# Shaping an antibody Fv against a DUF7455 domain

An aspartate, set in a target loop and ringed by antibody arginines, was the most distinctive residue of this site. The target was a DUF7455 domain-containing protein from Actinomycetes.

Target sequence: MTTLTEETTRSTFTAADRCDACGAQAYVRVDMEAGQLMFCAHHARKFSSKISEVALSVIDETEMVAR

Starting Fv: VH: QVQLEQSGAEVKKPGSSVKVSCKASGPSPQTLMQSWVRQAPGQGLEWMGRIMILLDIANYAQKFQGRVTFTADKSTATSYMELRSLKSEDTAVYYCARDDRDRKGRYYIVWGLGTTVTVSS VL: DIVMTQSPLSLPVIPGEPASISCRSSQSNWGGGYKSMLDWYLQKPGQSPQLLIYLLSNRFSGVPDRFSGSGSGTDFTLTISRVEAEDVGVYYCLQSYDVIHPTFGGGTKLEIK

Modelled complex:
């Protein structure tokens, strides 16, 4: 059973969600045991290697910025 | 539960630097983000900045930009704040505080006991 | 930077009576759901600050239910329904609407008359 169609294709981020590195709008959320970090597309790419090392899960909507 | 142990008091001359340490210990000592907060005698709390320890990325309050550096050593669970070009107005108690973020915000549950830095001639 | 203005600066209270501490931000909340990014701390004499209320209205573990937080927009209030002698200290609000530049209020000193 996997029919969460429209909700899964819409953005889970709003303008109030800010990058922890620079304050720009966030499009990535990294969940860790200690808590969460959020990143803009730029910083998510810059830190992708370290993010993959520490993340328990990632919600990544950077494709919404079309770059 | 988690404890933050800070280095001891320091007396410094104007123009010098100070480096304060903050070691996390106890169950689950891994820290996501940690802030530094200072308090001059008789004054309120002043946020200095924070470091994302696992990424080694810091944000500094504008007042301290260029004068302060935060670093961390993950292997020892210790973070450091170095404040350079000390002035008498930098006399304060310096706290580290663990910046615990959930999905909706951040707040400081665990604080160190503070490190007194006195800057005098 | 977002400036947080607390009032009063000093608040003498008779034990058993209520107290109310105000915190006002220089910038209004945006995004609808972010009114919760305000915390309250107590610094008792000679101690480090300790968390009382997080995310607007949630009491931290061990904080008595006589403490409550409320507010919206730019105006926030910490209420103590019955002040006790152990409540003496300086109360600070903290905003995190600006994720990379959170700021403290100037503090409110609560004293027993």
């Amino acid at each position: 059973m996997t029919t969460l169609t429209e909700e899964t294709t819409r953005s889970t981020f709003t303008a109030a969600d800010r990058c922890d590195a620079c304050g720009a709008q966030a499009y990535v959320r990294v969940d860790m045991e200690a808590g969460q970090l959020m990143f803009c597309a730029h910083h998510a790419r810059k830190f992708s290697s370290k993010i993959s090392e520490v993340a328990l899960s990632v919600i990544d909507e950077t494709e919404m910025v079309a770059r | 539960q988690v404890q933050l142990e800070q280095s001891g008091a320091e007396v410094k001359k104007p123009g010098s630097s100070v480096k304060v340490s903050c070691k996390a210990s106890g169950p689950s000592p891994q820290t996501l983000m940690q802030s530094w907060v200072r308090q001059a005698p008789g004054q309120g709390l002043e946020w200095m900045g924070r470091i994302m320890i696992l990424l080694d990325i810091a944000n500094y309050a504008q007042k301290f930009q260029g004068r302060v550096t935060f670093t961390a050593d993950k292997s020892t669970a210790t973070s450091y704040m170095e404040l350079r070009s000390l002035k008498s107005e930098d006399t304060a108690v310096y706290y580290c505080a663990r910046d615990d973020r959930d999905r909706k915000g951040r707040y400081y549950i665990v604080w160190g006991l503070g490190t007194t830095v006195t800057v005098s001639s | 930077d977002i400036v947080m203005t607390q009032s009063p600066l000093s608040l003498p209270v008779i034990p058993g009576e209520p107290a109310s501490i105000s915190c006002r931000s220089s910038q209004s909340n945006w995004g609808g759901g972010y009114k919760s990014m305000l915390d309250w701390y107590l610094q008792k004499p000679g101690q480090s600050p300790q968390l009382l209320i997080y995310l607007l209205s949630n009491r931290f573990s061990g904080v008595p239910d006589r403490f409550s937080g409320s507010g919206s927009g730019t105006d926030f209030t910490l209420t103590i329904s019955r002040v006790e002698a152990e409540d003496v200290g300086v109360y600070y609000c903290l905003q995190s609407y600006d994720v990379i530049h959170p700021t403290f209020g100037g503090g409110t000193k609560l004293e027993i008359k």

All structures and binding effects here were computed, not measured, and may be mistaken. HC and LC mark the binder's heavy and light chains, each numbered sequentially; residues without a prefix belong to the target.

## CDR-H2 and CDR-L1

HC Leu55Arg replaced a CDR-H2 leucine that rested against Phe39, Phe47 and Lys50. It seemed to hurt predicted binding badly. No reliable pose emerged, plausibly because a charged group suited this greasy patch poorly.

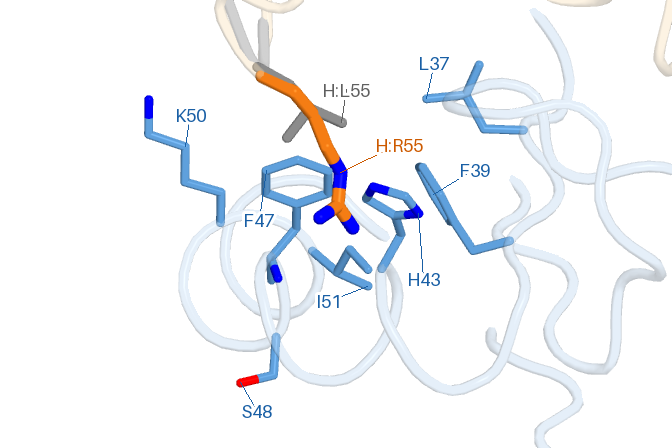
HC Leu55Arg overlaid on the earlier pose near Phe39, Phe47 and Lys50, with the old side chain gray, the new orange and the target blue. Each close-up shows one of several predicted models, with close polar atoms joined by dashes; the description keeps to bonds found in a majority of the models.

HC Arg50Ala, HC Leu55Lys and HC Arg101Lys changed that leucine and arginines that bound Asp20's backbone and carboxylate, respectively. By the model's reckoning, this mutant was a far weaker binder than the running best. Its placement was uncertain, and the blame could not be divided.

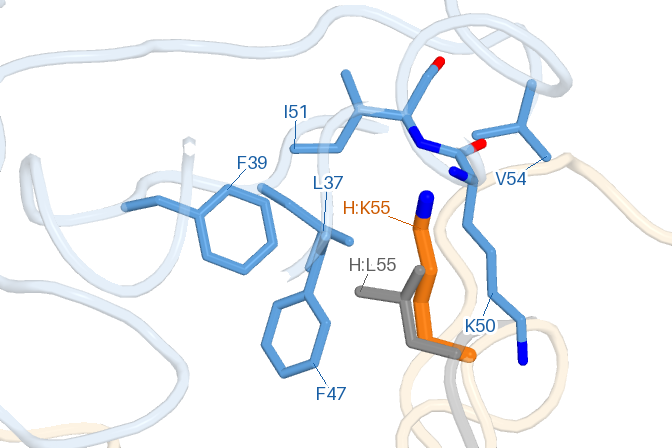
HC Leu55Lys overlaid on the earlier pose near Phe39, Phe47 and Lys50.

LC Gly31Phe added a ring at a CDR-L1 position without lasting target contact. Predicted binding was preserved. The ring reached Ala15, Ala16 and Arg18, but extra contact alone was apparently not enough.

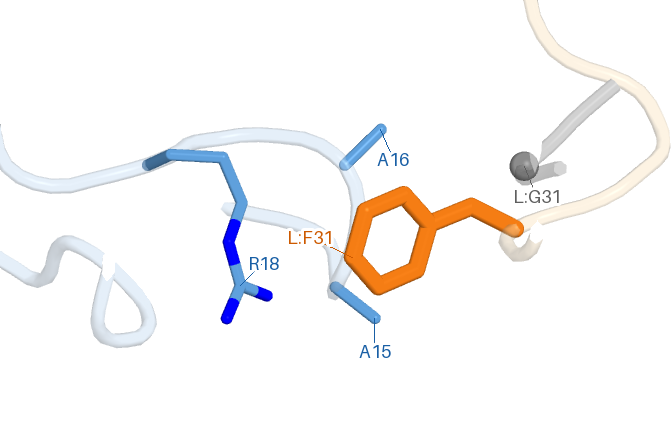
LC Gly31Phe beside Ala15, Ala16 and Arg18.

HC Leu55Ser, HC Asn59Ser and HC Asp102Arg altered the same leucine, a hydrogen-bond partner of Ala21's backbone, and a residue grazing Gln36. The computed verdict was much worse binding. No dependable pose formed; losing the leucine's hydrophobic bulk was a plausible cause, though not an isolated one.

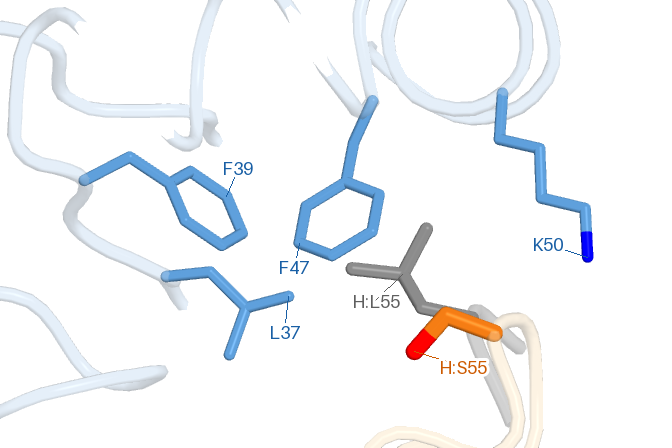
HC Leu55Ser overlaid on the earlier pose near Leu37, Phe39 and Phe47.

LC Tyr34Trp enlarged a ring lying against Ala16. It appeared inconsequential for modelled binding. Tryptophan met the same alanine, which probably offered little more surface to cover.

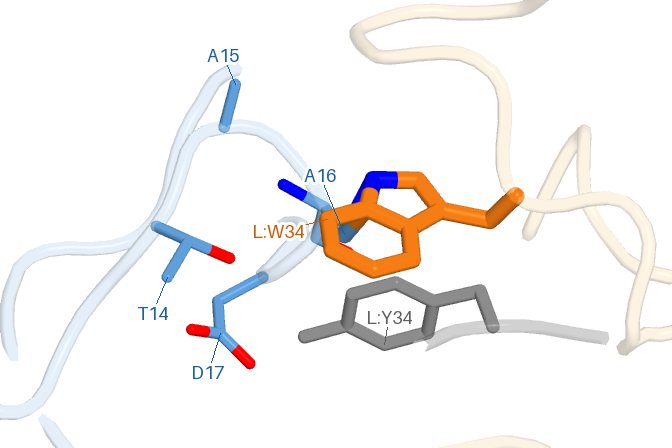
LC Tyr34Trp beside Ala15, Ala16 and Asp17.

## Around Asp20 and Ala21

HC Arg106Lys changed a CDR-H3 residue salt-bridged to Asp20. Predicted engagement remained steady. Lysine kept the bridge, suggesting that either positive group would serve.

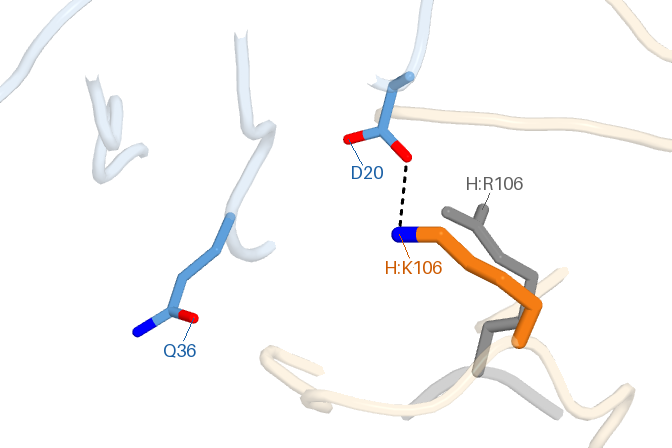
HC Arg106Lys with Asp20 and Gln36.

HC Asn59Leu removed the amide bonded to Ala21's backbone. This seemed not to matter for predicted binding. Leucine leaned on Ala21, perhaps offsetting the loss of both that bond and HC Arg50's bond to the Asp20 backbone.

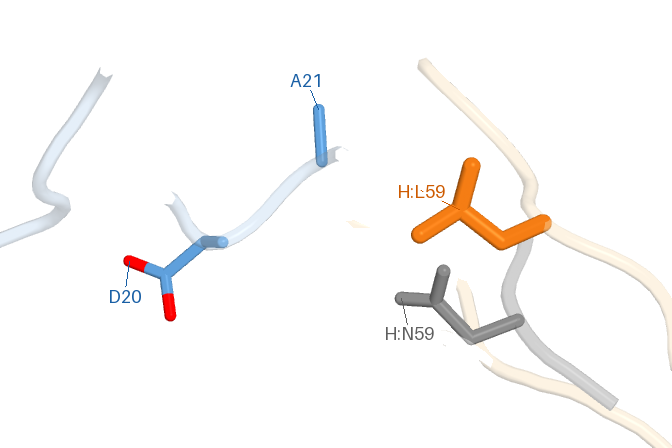
HC Asn59Leu with Asp20 and Ala21.

HC Ile57His replaced a CDR-H2 side chain touching Phe47. The model rated this mutant a stronger binder, and it became the running best. Histidine kept Phe47, lay against Ala21 and hydrogen-bonded to its backbone. A flat ring probably spanned these residues better than branched isoleucine.

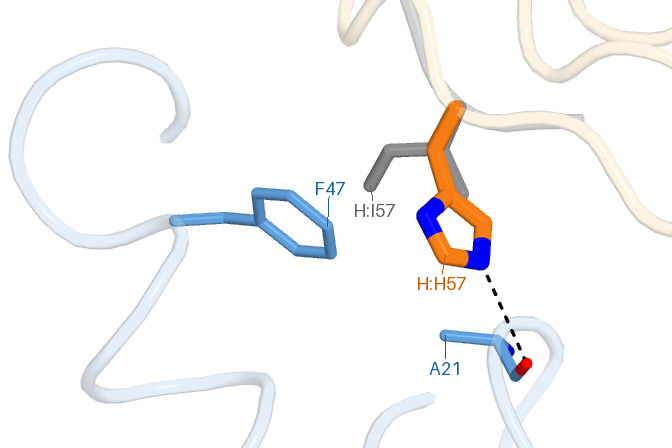
HC Ile57His with Ala21 and Phe47.

HC His57Phe exchanged that new ring, alongside HC Asp102Leu and LC Gly33Thr at positions skimming Gln36 and Ala16, respectively. Computed binding was preserved. Phenylalanine covered Ala21 and Phe47 without the hydrogen bond, hinting that ring shape mattered more. Neither companion made firm contact.

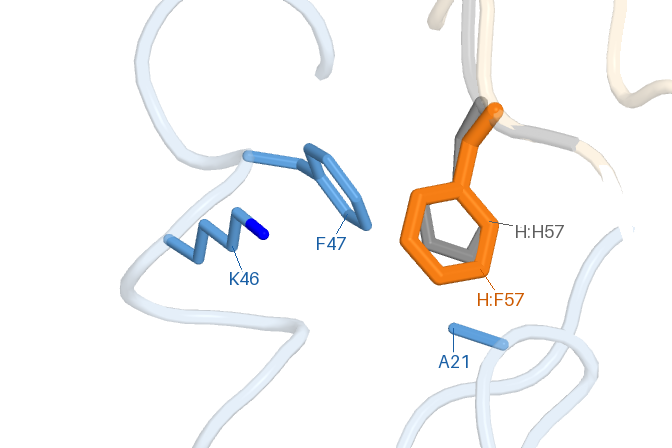
HC His57Phe with Ala21, Lys46 and Phe47.

## The light-chain edge and CDR-H1

HC Arg98Tyr and LC Lys35Gln changed residues without stable contacts, while LC Ile100Trp enlarged one touching Cys22. The predicted verdict was worse binding. Tryptophan reached Ala21 as well as Cys22, while HC His57's packing and HC Asn59's hydrogen bond at Ala21 disappeared, as did LC Val99's contact with Arg18. Crowding was a possible cause, though the other substitutions could have contributed.

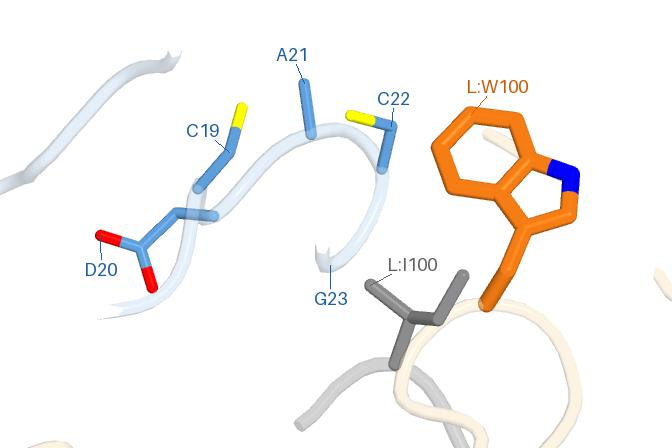
LC Ile100Trp near Ala21, Cys22 and Gly23.

HC Leu32Pro altered a CDR-H1 contact with Met32 and Ala34 through Leu37. It came with HC Arg101Lys, at a partner of Asp20 and Gln36, and LC Lys35Asp, outside the contact surface. The combination appeared inconsequential for computed binding. Proline retained most of the packing and lysine kept the Asp20 salt bridge, which probably explained the tolerance.

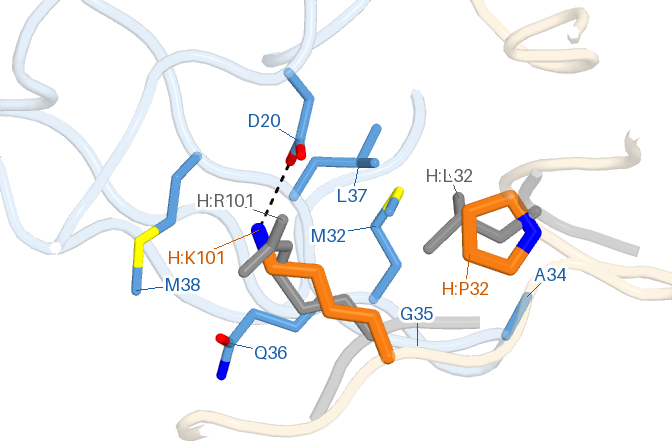
HC Leu32Pro and HC Arg101Lys with Asp20, Met32, Ala34 and Leu37.

LC Val99Glu put an acid where CDR-L3 had rested on Arg18. Engagement faded in the prediction. Glutamate formed no salt bridge and held no lasting contact at all. It likely preferred water, so the valine's packing was lost without a local replacement.

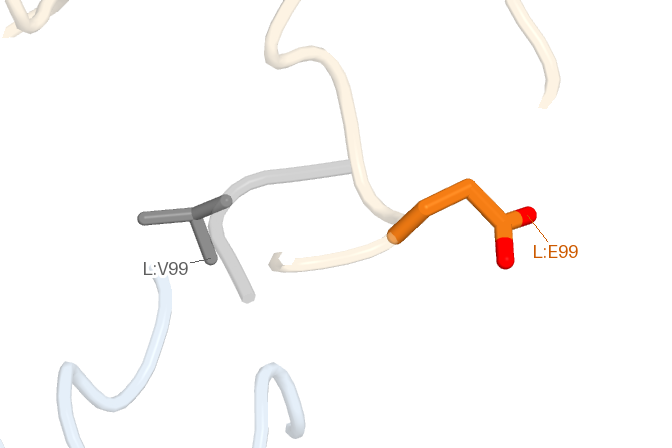
LC Val99Glu, with the old binder overlaid on the new pose.

LC Lys35Glu reversed a charge that had no steady target partner. It seemed not to matter for modelled binding. Glutamate also stayed unengaged, presumably too far away to count.

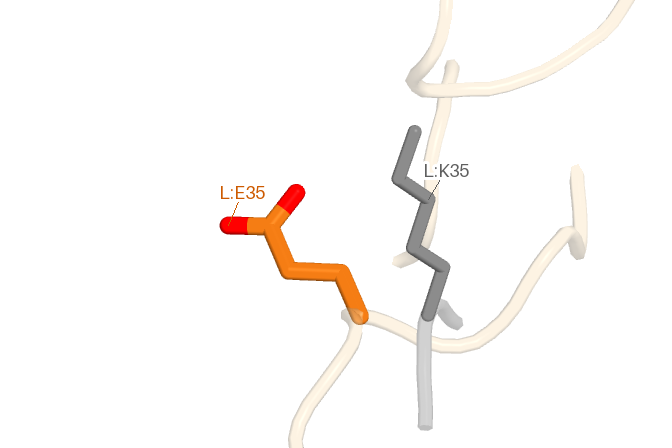
LC Lys35Glu, with the old binder overlaid on the new pose.

## The strand and helix face

HC Leu55Tyr placed an aromatic ring at the contact with Phe39, Phe47 and Lys50. By the model's reckoning it bound more strongly, and it became the running best. Tyrosine kept those neighbours and added Met32, Leu37 and Ile51. A large, uncharged ring apparently filled the space between strands and helix more fully.

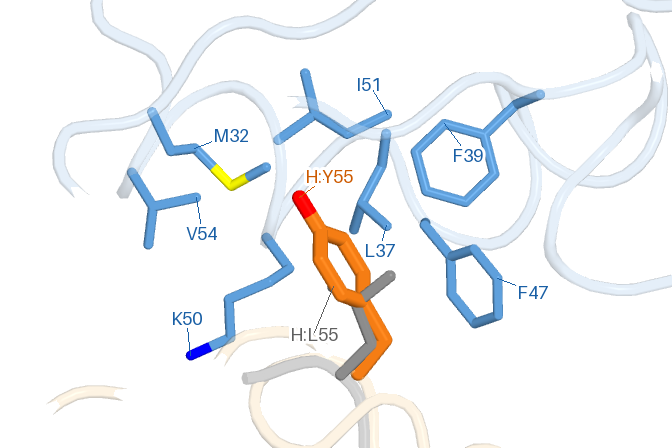
HC Leu55Tyr among Met32, Leu37, Phe39, Phe47 and Ile51.

HC Met52Leu shortened a side chain spanning Asp20, Ala21, Leu37 and Phe39. Predicted binding was preserved. Leucine kept only Asp20 and Ala21, and the contacts did not explain why this cost nothing.

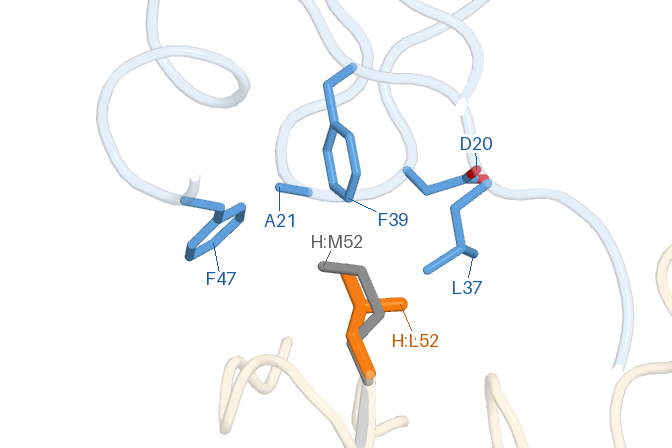
HC Met52Leu with Asp20, Ala21, Leu37 and Phe39.

HC Ser28Gly, HC Met33Ile and HC Tyr55Phe changed an unengaged serine, a methionine brushing Asp20 and Leu37, and the tyrosine in the hydrophobic patch. The computed verdict was improved binding, and all three were carried forward. Isoleucine settled against Leu37, and phenylalanine kept the tyrosine's neighbours except Met32. HC Pro29 gained Ala34, while HC Arg50 replaced HC Arg106 in a salt bridge to Asp20. Snugger nonpolar packing may have helped, but no single substitution could be credited.

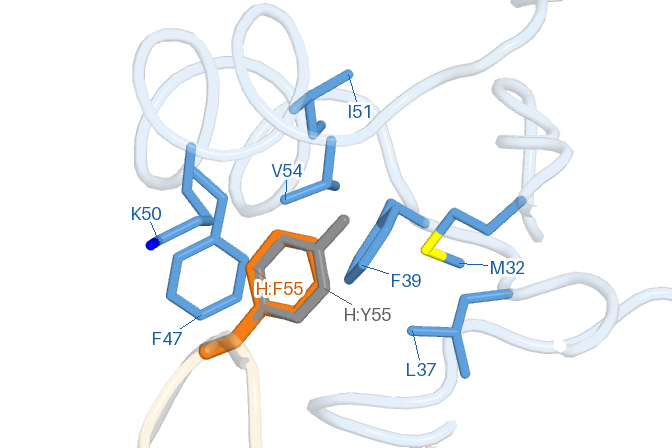
HC Tyr55Phe among Leu37, Phe39, Phe47, Lys50 and Ile51.

HC Leu54Ile, HC Asp102Ser and HC Tyr107Gly replaced residues touching Val54, Gln36 and nothing consistently, in that order. Together they appeared inconsequential for predicted binding. Isoleucine added Lys50, serine merely grazed Gly35, and HC Arg101 bridged to Asp20, so gains and losses may have cancelled.

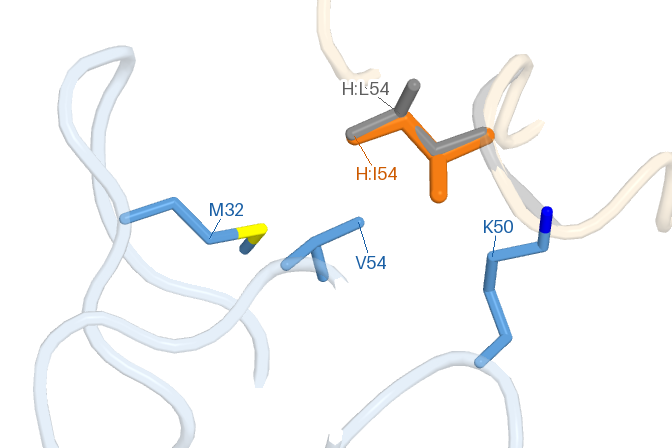
HC Leu54Ile with Met32, Lys50 and Val54.

HC Pro29Lys changed a contact with Glu33 and Ala34, HC Leu54Trp one with Val54, and HC His57Phe one with Ala21 and Phe47. Modelled engagement remained steady. Lysine kept Ala34, tryptophan moved to Met32 while HC Phe55 picked up Val54, and the new phenylalanine again packed without the hydrogen bond. Contacts seemed mostly redistributed.

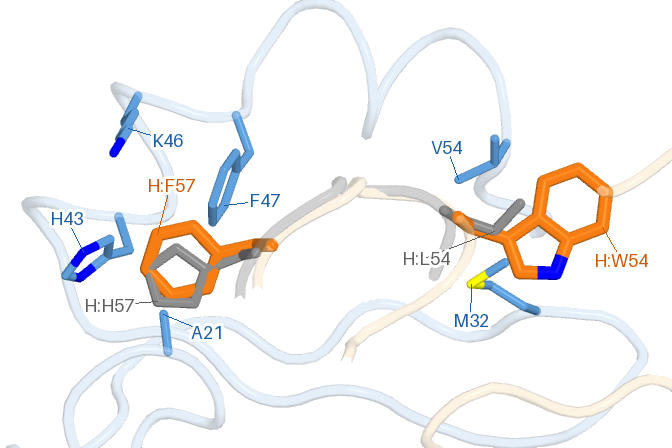
HC His57Phe and HC Leu54Trp with Ala21, Met32, Phe47 and Val54.

## The whole interface

The overall best design carried HC Ser28Gly, HC Met33Ile, HC Leu55Phe and HC Ile57His, and was predicted to bind far better than the start.

Final Fv: VH: QVQLEQSGAEVKKPGSSVKVSCKASGPGPQTLIQSWVRQAPGQGLEWMGRIMILFDHANYAQKFQGRVTFTADKSTATSYMELRSLKSEDTAVYYCARDDRDRKGRYYIVWGLGTTVTVSS VL: DIVMTQSPLSLPVIPGEPASISCRSSQSNWGGGYKSMLDWYLQKPGQSPQLLIYLLSNRFSGVPDRFSGSGSGTDFTLTISRVEAEDVGVYYCLQSYDVIHPTFGGGTKLEIK

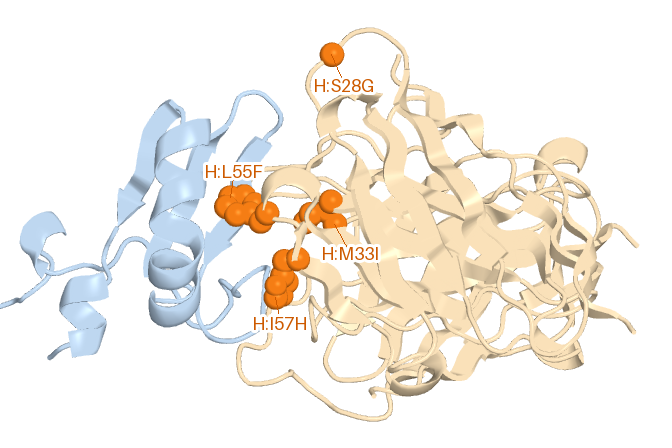
The final complex, with the target pale blue, the binder pale orange and the substituted side chains as orange spheres.

The predictions favored an interface carried by CDR-H2. They preferred an aromatic ring at HC 55, against Leu37, Phe39, Phe47 and Ile51, and a flat ring at HC 57, across Ala21 and Phe47. Nonpolar side chains at HC 32, 33, 52 and 54 surrounded that core. Positive residues stayed near Asp20, although the bridging partner varied and lysine was tolerated at HC 101 or 106.

The choices to avoid were arginine at HC 55 and glutamate in place of the nonpolar LC Val99. Lysine or serine at HC 55 and tryptophan at LC 100 were also suspect, though seen only in combinations. Added bulk in CDR-L1 brought no predicted gain.